Our target was a SPOR domain-containing protein from Flammeovirgaceae, or possibly one domain of it. The site was the edge of a β-sheet near the end of the chain, with aromatic side chains and a helix alongside.

Here is the target: MKLTNLFFVFNALMLYALSSSAQSAVVIYNNPNTGKGDYMFRFGMPSKEEAENQAKDQIINLGYEKDFVEVYASTNSKGFGMILRSRYKSTNGLTITVYGASAGCNSIEEAEQKALETLKEKNQDWNANYYDIIQNFFDEPDE

And here is the starting design, a 63-residue minibinder: SRYLRVSLRRGDRVRTYRLRSPSGSPIDSEAAARFIRAVLAAPPERADEVIREFQEAVLARLQ

The binder's first strand paired, backbone to backbone, with target residues Ile134 to Glu140, while its first helix lay against the target's Phe80, Ile108 and Phe138. Each variant was made by mutating the best binder so far, which we'll call the template, and was compared with it. Every structure and effect here is a computed prediction, untested by experiment.

## Variant 1: positions 16 and 32

We begin with tyrosine in place of Thr16 and leucine in place of Ala32. This variant was predicted to bind better and became the template. In the first helix, Ala32 had only grazed the target's Ile133, whereas leucine reached the target's Ile108 and Asn136. Position 16, on the second strand, had no lasting contact either way. Better packing by leucine is a tempting explanation, but the mutations came together, so neither can take the credit.

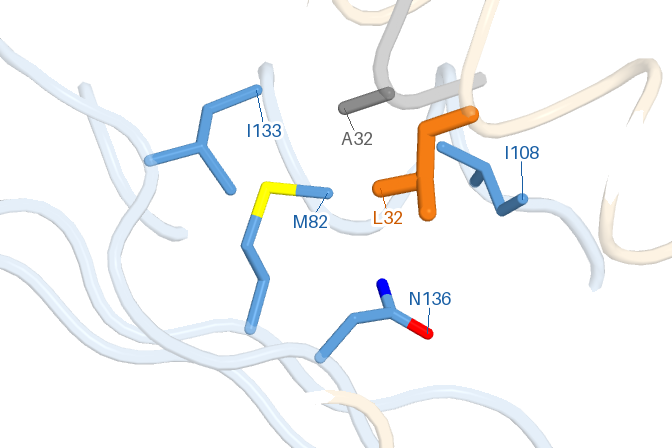
Leucine (new, orange) in place of Ala32 (old, gray), with target residues Met82, Ile108, Ile133 and Asn136 in blue. These views use one predicted model apiece and draw its polar contacts as dashes; the text counts only contacts that most of the models share.

## Variant 2: positions 8 and 29

With arginine in place of Leu8 and asparagine in place of Ser29, predicted affinity decreased sharply. Leu8, in the pairing strand, had brushed the target's Phe43 and Phe138, and Ser29, in the first helix, had hydrogen-bonded to the target's Glu112. The variant could not be placed reliably on the target, so we have no new contacts to compare.

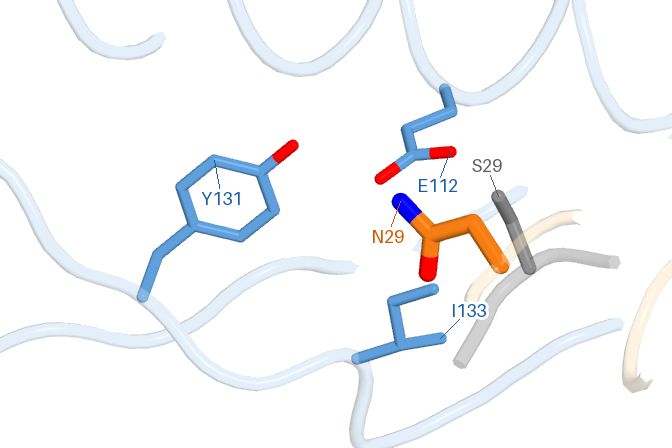
Asparagine in place of Ser29, overlaid on the template's pose, with target residues Glu112, Tyr131 and Ile133.

## Variant 3: position 29

Now take asparagine in place of Ser29 by itself. Predicted affinity was essentially unchanged, and the template stayed. Asparagine kept the hydrogen bond to the target's Glu112 and also touched its Ile108. That points to Arg8 as the trouble in the previous variant, perhaps because a long, charged side chain fitted poorly beside aromatic rings.

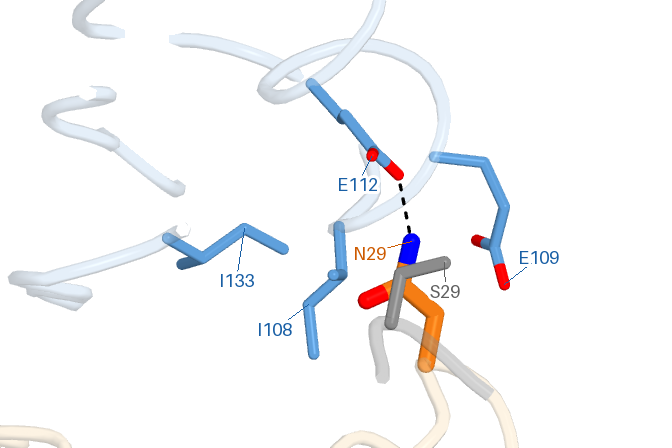
Asparagine in place of Ser29, with target residues Ile108, Glu109, Glu112 and Ile133.

## Variant 4: position 9

Next came glutamine in place of Arg9, and the predicted effect was strongly negative. From the pairing strand, arginine had made a salt bridge to the target's Asp139, hydrogen-bonded to the backbone of its Ser21, and lain against its Phe43, Gly44 and Asp139. Glutamine kept only the strand pairing and the Phe43 contact. Shorter and neutral, it apparently lacked the reach and charge that this spot favored.

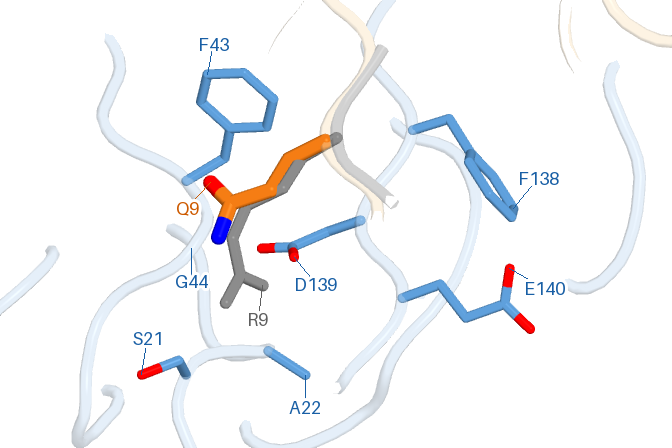
Glutamine in place of Arg9, with target residues including Ser21, Phe43, Gly44 and Asp139.

## Variant 5: position 51

Alanine in place of Ile51 gave a variant predicted to bind far better, and it was carried forward. This position sat in the second helix, and neither side chain made steady contact with the target, so the contacts don't explain the gain. The smaller residue may have changed how the binder's own fold settled, but that is a guess.

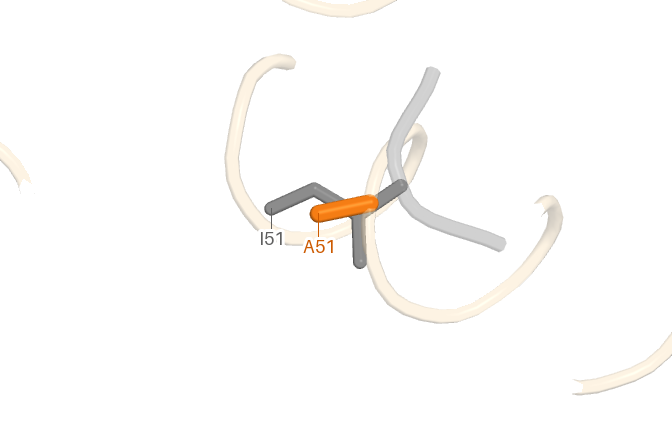
Alanine in place of Ile51, with no target residue close enough to be drawn.

## Variant 6: positions 7 and 29

Phenylalanine in place of Ser7, with isoleucine in place of Ser29, made the design less likely to bind, by the model. On the pairing strand, Phe7 kept serine's contacts and added the target's Phe41 and Gln135. Ile29 rested against the target's Ile108, Glu112 and Ile133 but could not hydrogen-bond to Glu112, and the binder's Arg2 lost a salt bridge to the target's Asp132. Extra packing may not have repaid the lost polar contacts, or the ring may have crowded the strand.

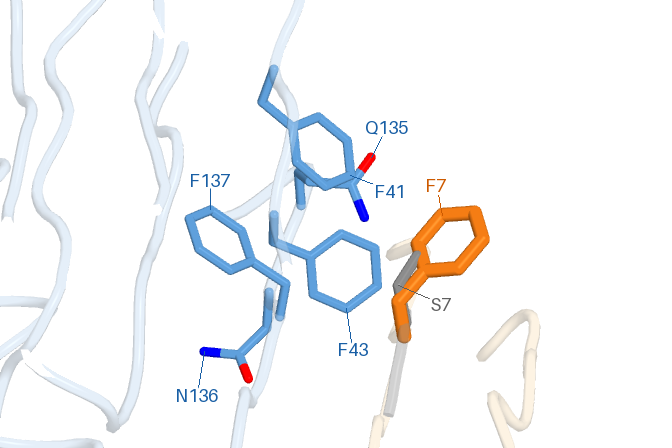
Phenylalanine in place of Ser7, with target residues including Phe41, Phe43, Gln135 and Phe137.

## Variant 7: position 32

What about tryptophan in place of Leu32? Predicted affinity decreased. Leucine had sat against the target's Ile108 and Asn136, while tryptophan found no stable contact. Nearby, the binder's Ser29 lost its hydrogen bond to the target's Glu112. The large ring probably did not fit here and shifted the helix.

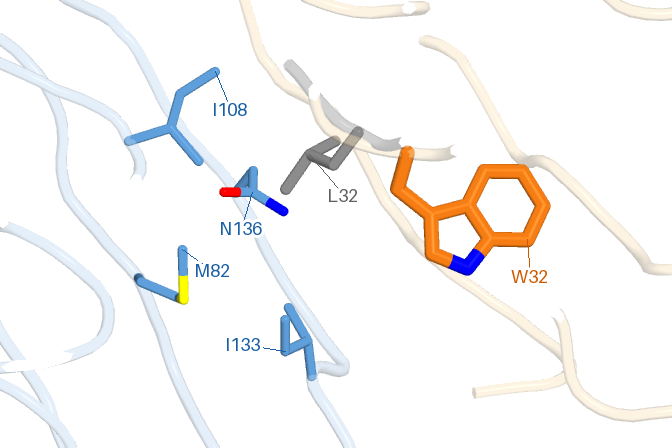
Tryptophan in place of Leu32, with target residues Met82, Ile108, Ile133 and Asn136.

## Variant 8: positions 8 and 9

This variant had methionine in place of Leu8 and glutamine in place of Arg9, and it was predicted to bind worse. Methionine made fuller contact with the target's Phe138, but glutamine again gave up the target's Ser21, Gly44 and Asp139. The drop was smaller than with glutamine alone, though the template had changed in between, so we cannot say that methionine softened it.

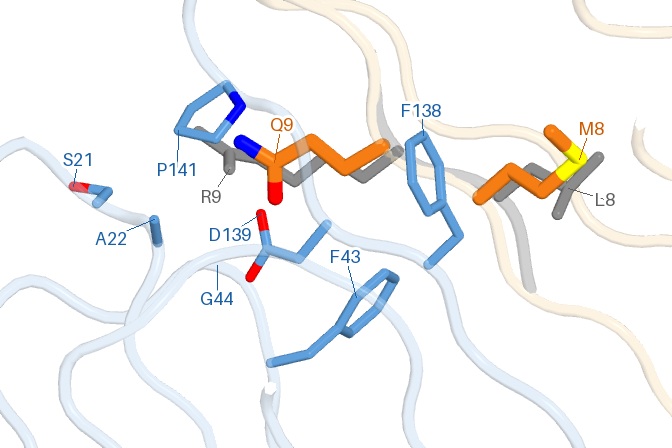
Methionine in place of Leu8 and glutamine in place of Arg9, with target residues including Phe43, Phe138 and Asp139.

## Variant 9: positions 2 and 33

For methionine in place of Arg2 and glycine in place of Ala33, the predicted effect was neutral, and neither was kept. In the opening loop, Met2 lost the salt bridge to the target's Asp132. In the first helix, Gly33 only skimmed the target's Ile108, where alanine had rested. Neither contact seemed essential, which makes that salt bridge a weak explanation for earlier losses.

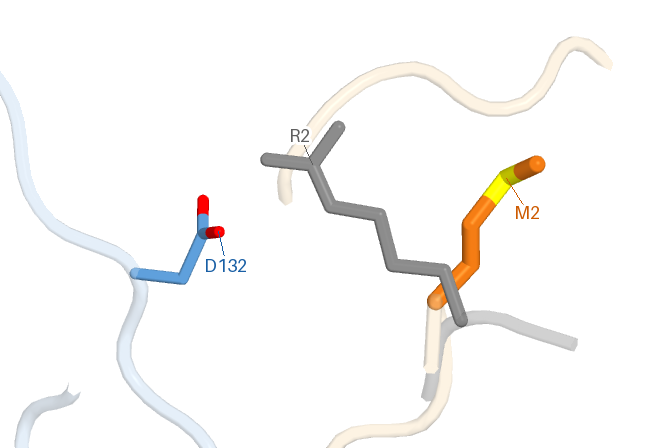
Methionine in place of Arg2, with target residue Asp132.

## Variant 10: positions 9 and 29

With methionine in place of Arg9 and isoleucine in place of Ser29, the design was much less likely to bind, by the model. Methionine preserved the strand pairing and the contacts with the target's Phe43 and Gly44, but not the bonds to its Asp139 and Ser21. Ile29 again traded a hydrogen bond for packing. Either mutation could have contributed, but the result fitted the idea that position 9 needed arginine's charged tip as well as its length.

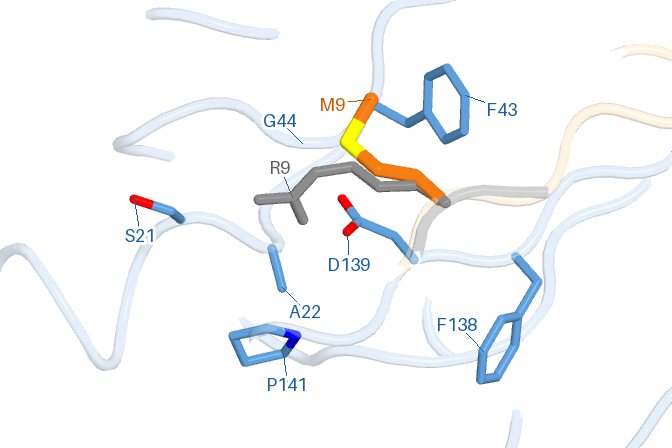
Methionine in place of Arg9, with target residues including Ser21, Phe43, Gly44 and Asp139.

## Variant 11: positions 5 and 13

Lysine in place of Arg5 and glutamine in place of Arg13 left predicted affinity about where it was, and the template stood. Position 5 bonded to the target's Ile134, Gln135 and Asn136 through its backbone, which lysine did equally well. Position 13, on the second strand, had no steady contact before or after. Presumably the interface depended little on either side chain.

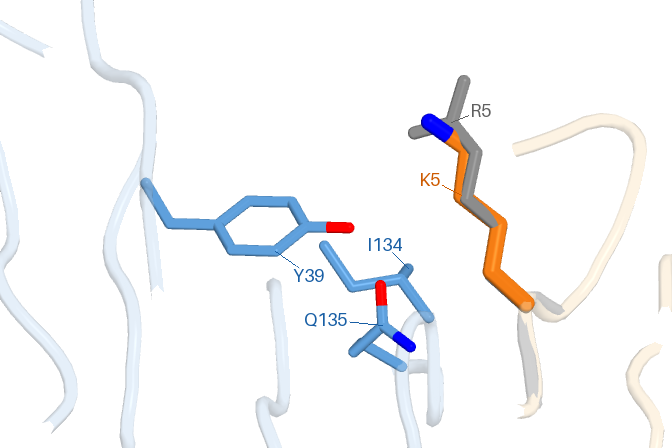
Lysine in place of Arg5, with target residues Tyr39, Ile134 and Gln135.

## Variant 12: positions 11 and 36

Then came isoleucine in place of Gly11 and glutamate in place of Ile36. The variant was predicted to bind far worse, and no reliable complex emerged. Gly11, in the loop after the pairing strand, had made a backbone hydrogen bond with the target's Glu140, and Ile36 had nestled against the target's Phe80 and Ile108. A branched residue could have strained the turn, a charge could have been buried in a hydrophobic patch, or both.

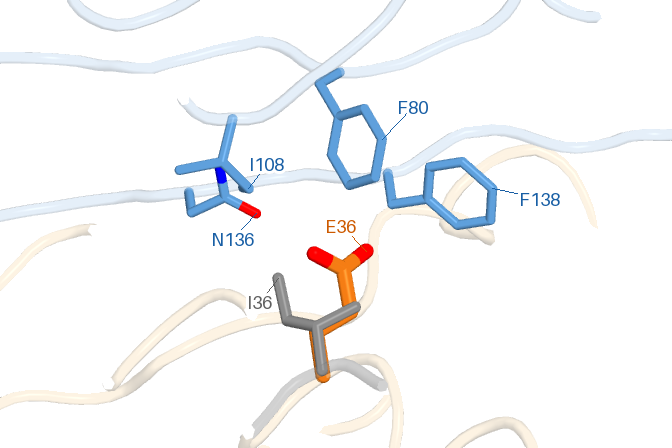
Glutamate in place of Ile36, overlaid on the template's pose, with target residues Phe80, Ile108, Asn136 and Phe138.

## Variant 13: position 7

Valine in place of Ser7 made no appreciable difference to predicted affinity and was not kept. It retained the backbone bonds to the target's Asn136 and Phe138 and the contact with its Phe43, though not with its Phe137. Valine generally suits strands, and this position seemed to accept a small side chain whether polar or not.

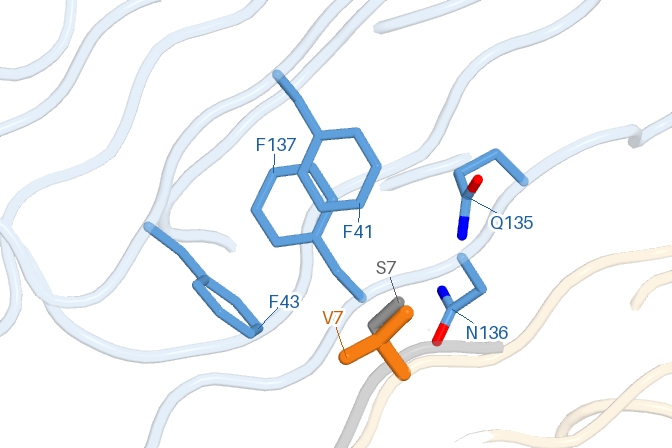
Valine in place of Ser7, with target residues including Phe41, Phe43 and Phe137.

## Variant 14: position 4

For methionine in place of Leu4, the predicted effect was negative. Early in the pairing strand, leucine had leaned on the target's Ile133 and Gln135. Methionine kept the first but exchanged the second for the target's Ile134. That small shift doesn't clearly explain the loss, though branched leucine may have fitted more snugly than flexible methionine.

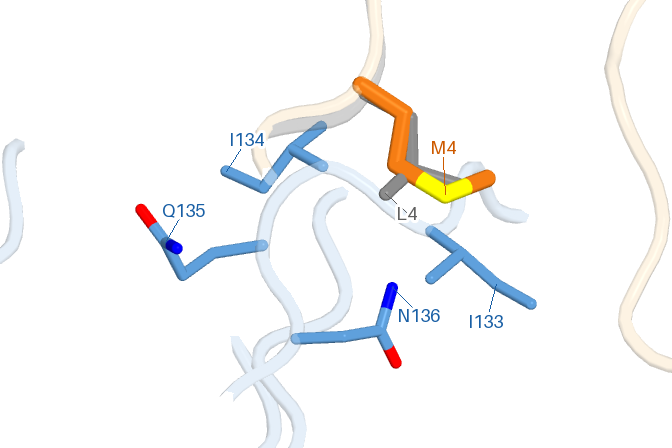
Methionine in place of Leu4, with target residues Ile133, Ile134, Gln135 and Asn136.

## Variant 15: positions 6 and 28

With serine in place of Val6 and threonine in place of Asp28, predicted affinity increased, and both entered the template. On the pairing strand, valine had scarcely reached the target's Gln135 and Asn136, whereas serine hydrogen-bonded to that asparagine. Position 28, in a loop, stayed at the fringe of the target's Ile133. The new bond is a plausible cause, but removing aspartate's charge near an acidic surface could also have helped.

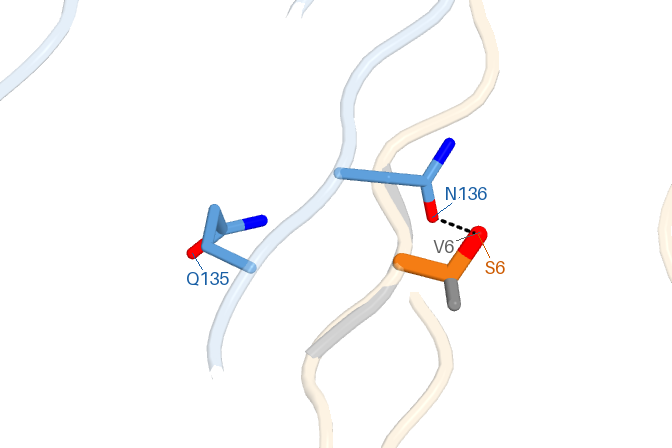
Serine in place of Val6, with target residues Gln135 and Asn136.

## Variant 16: positions 6 and 9

Glycine in place of Ser6 and asparagine in place of Arg9 had a strongly negative predicted effect. Glycine lost the hydrogen bond to the target's Asn136. Asn9 still touched the target's Phe43 and even hydrogen-bonded to its Asp139, but the salt bridge was gone, along with contacts to the target's Ser21 and Gly44. A neutral hydrogen bond seemed a poor substitute for arginine, although glycine, which tends to destabilize strands, may share the blame.

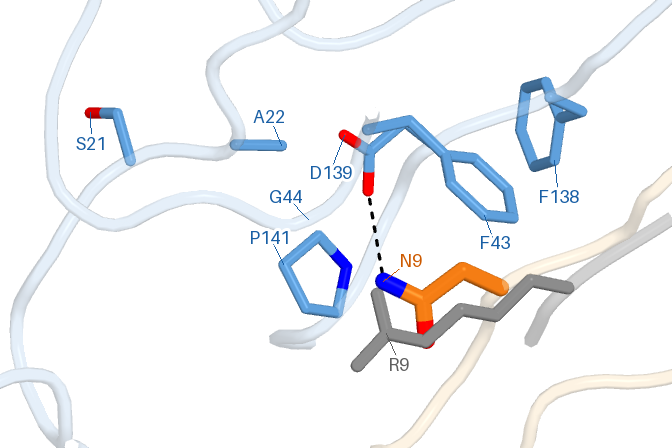
Asparagine in place of Arg9, with target residues including Ser21, Phe43, Gly44 and Asp139.

## Variant 17: position 32

Alanine in place of Leu32 restored the starting residue. This variant was predicted to bind about as well as the template, so leucine stayed. Alanine lost the target's Ile108, but the binder's Ile36 picked up the target's Asn136, and the binder's Arg37 formed a salt bridge with the target's Glu109. Those gains may have compensated. Leucine looked dispensable in this setting, another reason for caution about crediting it in the first variant.

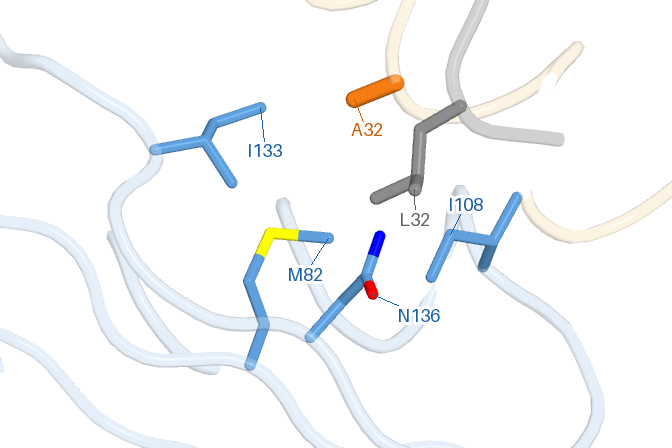
Alanine in place of Leu32, with target residues Met82, Ile108, Ile133 and Asn136.

## The final design and its lessons

The best design was variant 15, predicted to bind far better than the start. It carried tyrosine in place of Thr16, leucine in place of Ala32, alanine in place of Ile51, serine in place of Val6 and threonine in place of Asp28.

Here is its sequence: SRYLRSSLRRGDRVRYYRLRSPSGSPITSEALARFIRAVLAAPPERADEVAREFQEAVLARLQ

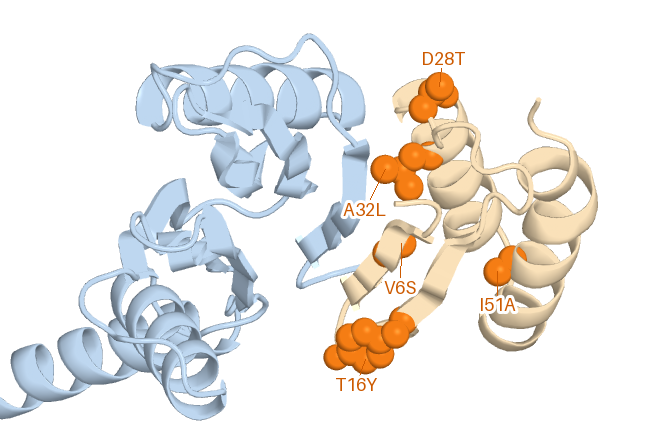
The whole final complex, with the target in pale blue, the binder in pale orange and the side chains that differ from the start as orange spheres.

So what did this target want? The predictions favored a binder strand, positions 4 to 10, paired along the target's sheet edge. The clearest preference was for arginine at position 9, long enough to lie across the target's Phe43 and charged to meet its Asp139; every variant without it was predicted to bind worse. Leucine was preferred to methionine at position 4, serine or valine served at 7, and a hydrogen-bonding serine at 6 was favored in company with threonine at 28. Position 5 worked through its backbone.

On the binder's first helix, the favored designs had a hydrophobic Ile36 against the target's Phe80 and Ile108, a small hydrogen-bond donor at 29 for the target's Glu112, and leucine or alanine at 32. Away from the interface, alanine was strongly preferred to isoleucine at 51.

The predictions argued against tryptophan at 32 and, by inference, arginine at 8. They also cautioned against phenylalanine at 7, isoleucine at 11 or 29, and glutamate at 36, though these were seen only in pairs of mutations. In short, they favored keeping the strand paired, giving the target's Asp139 and Glu112 polar partners, and keeping charge and excess bulk off its hydrophobic patch.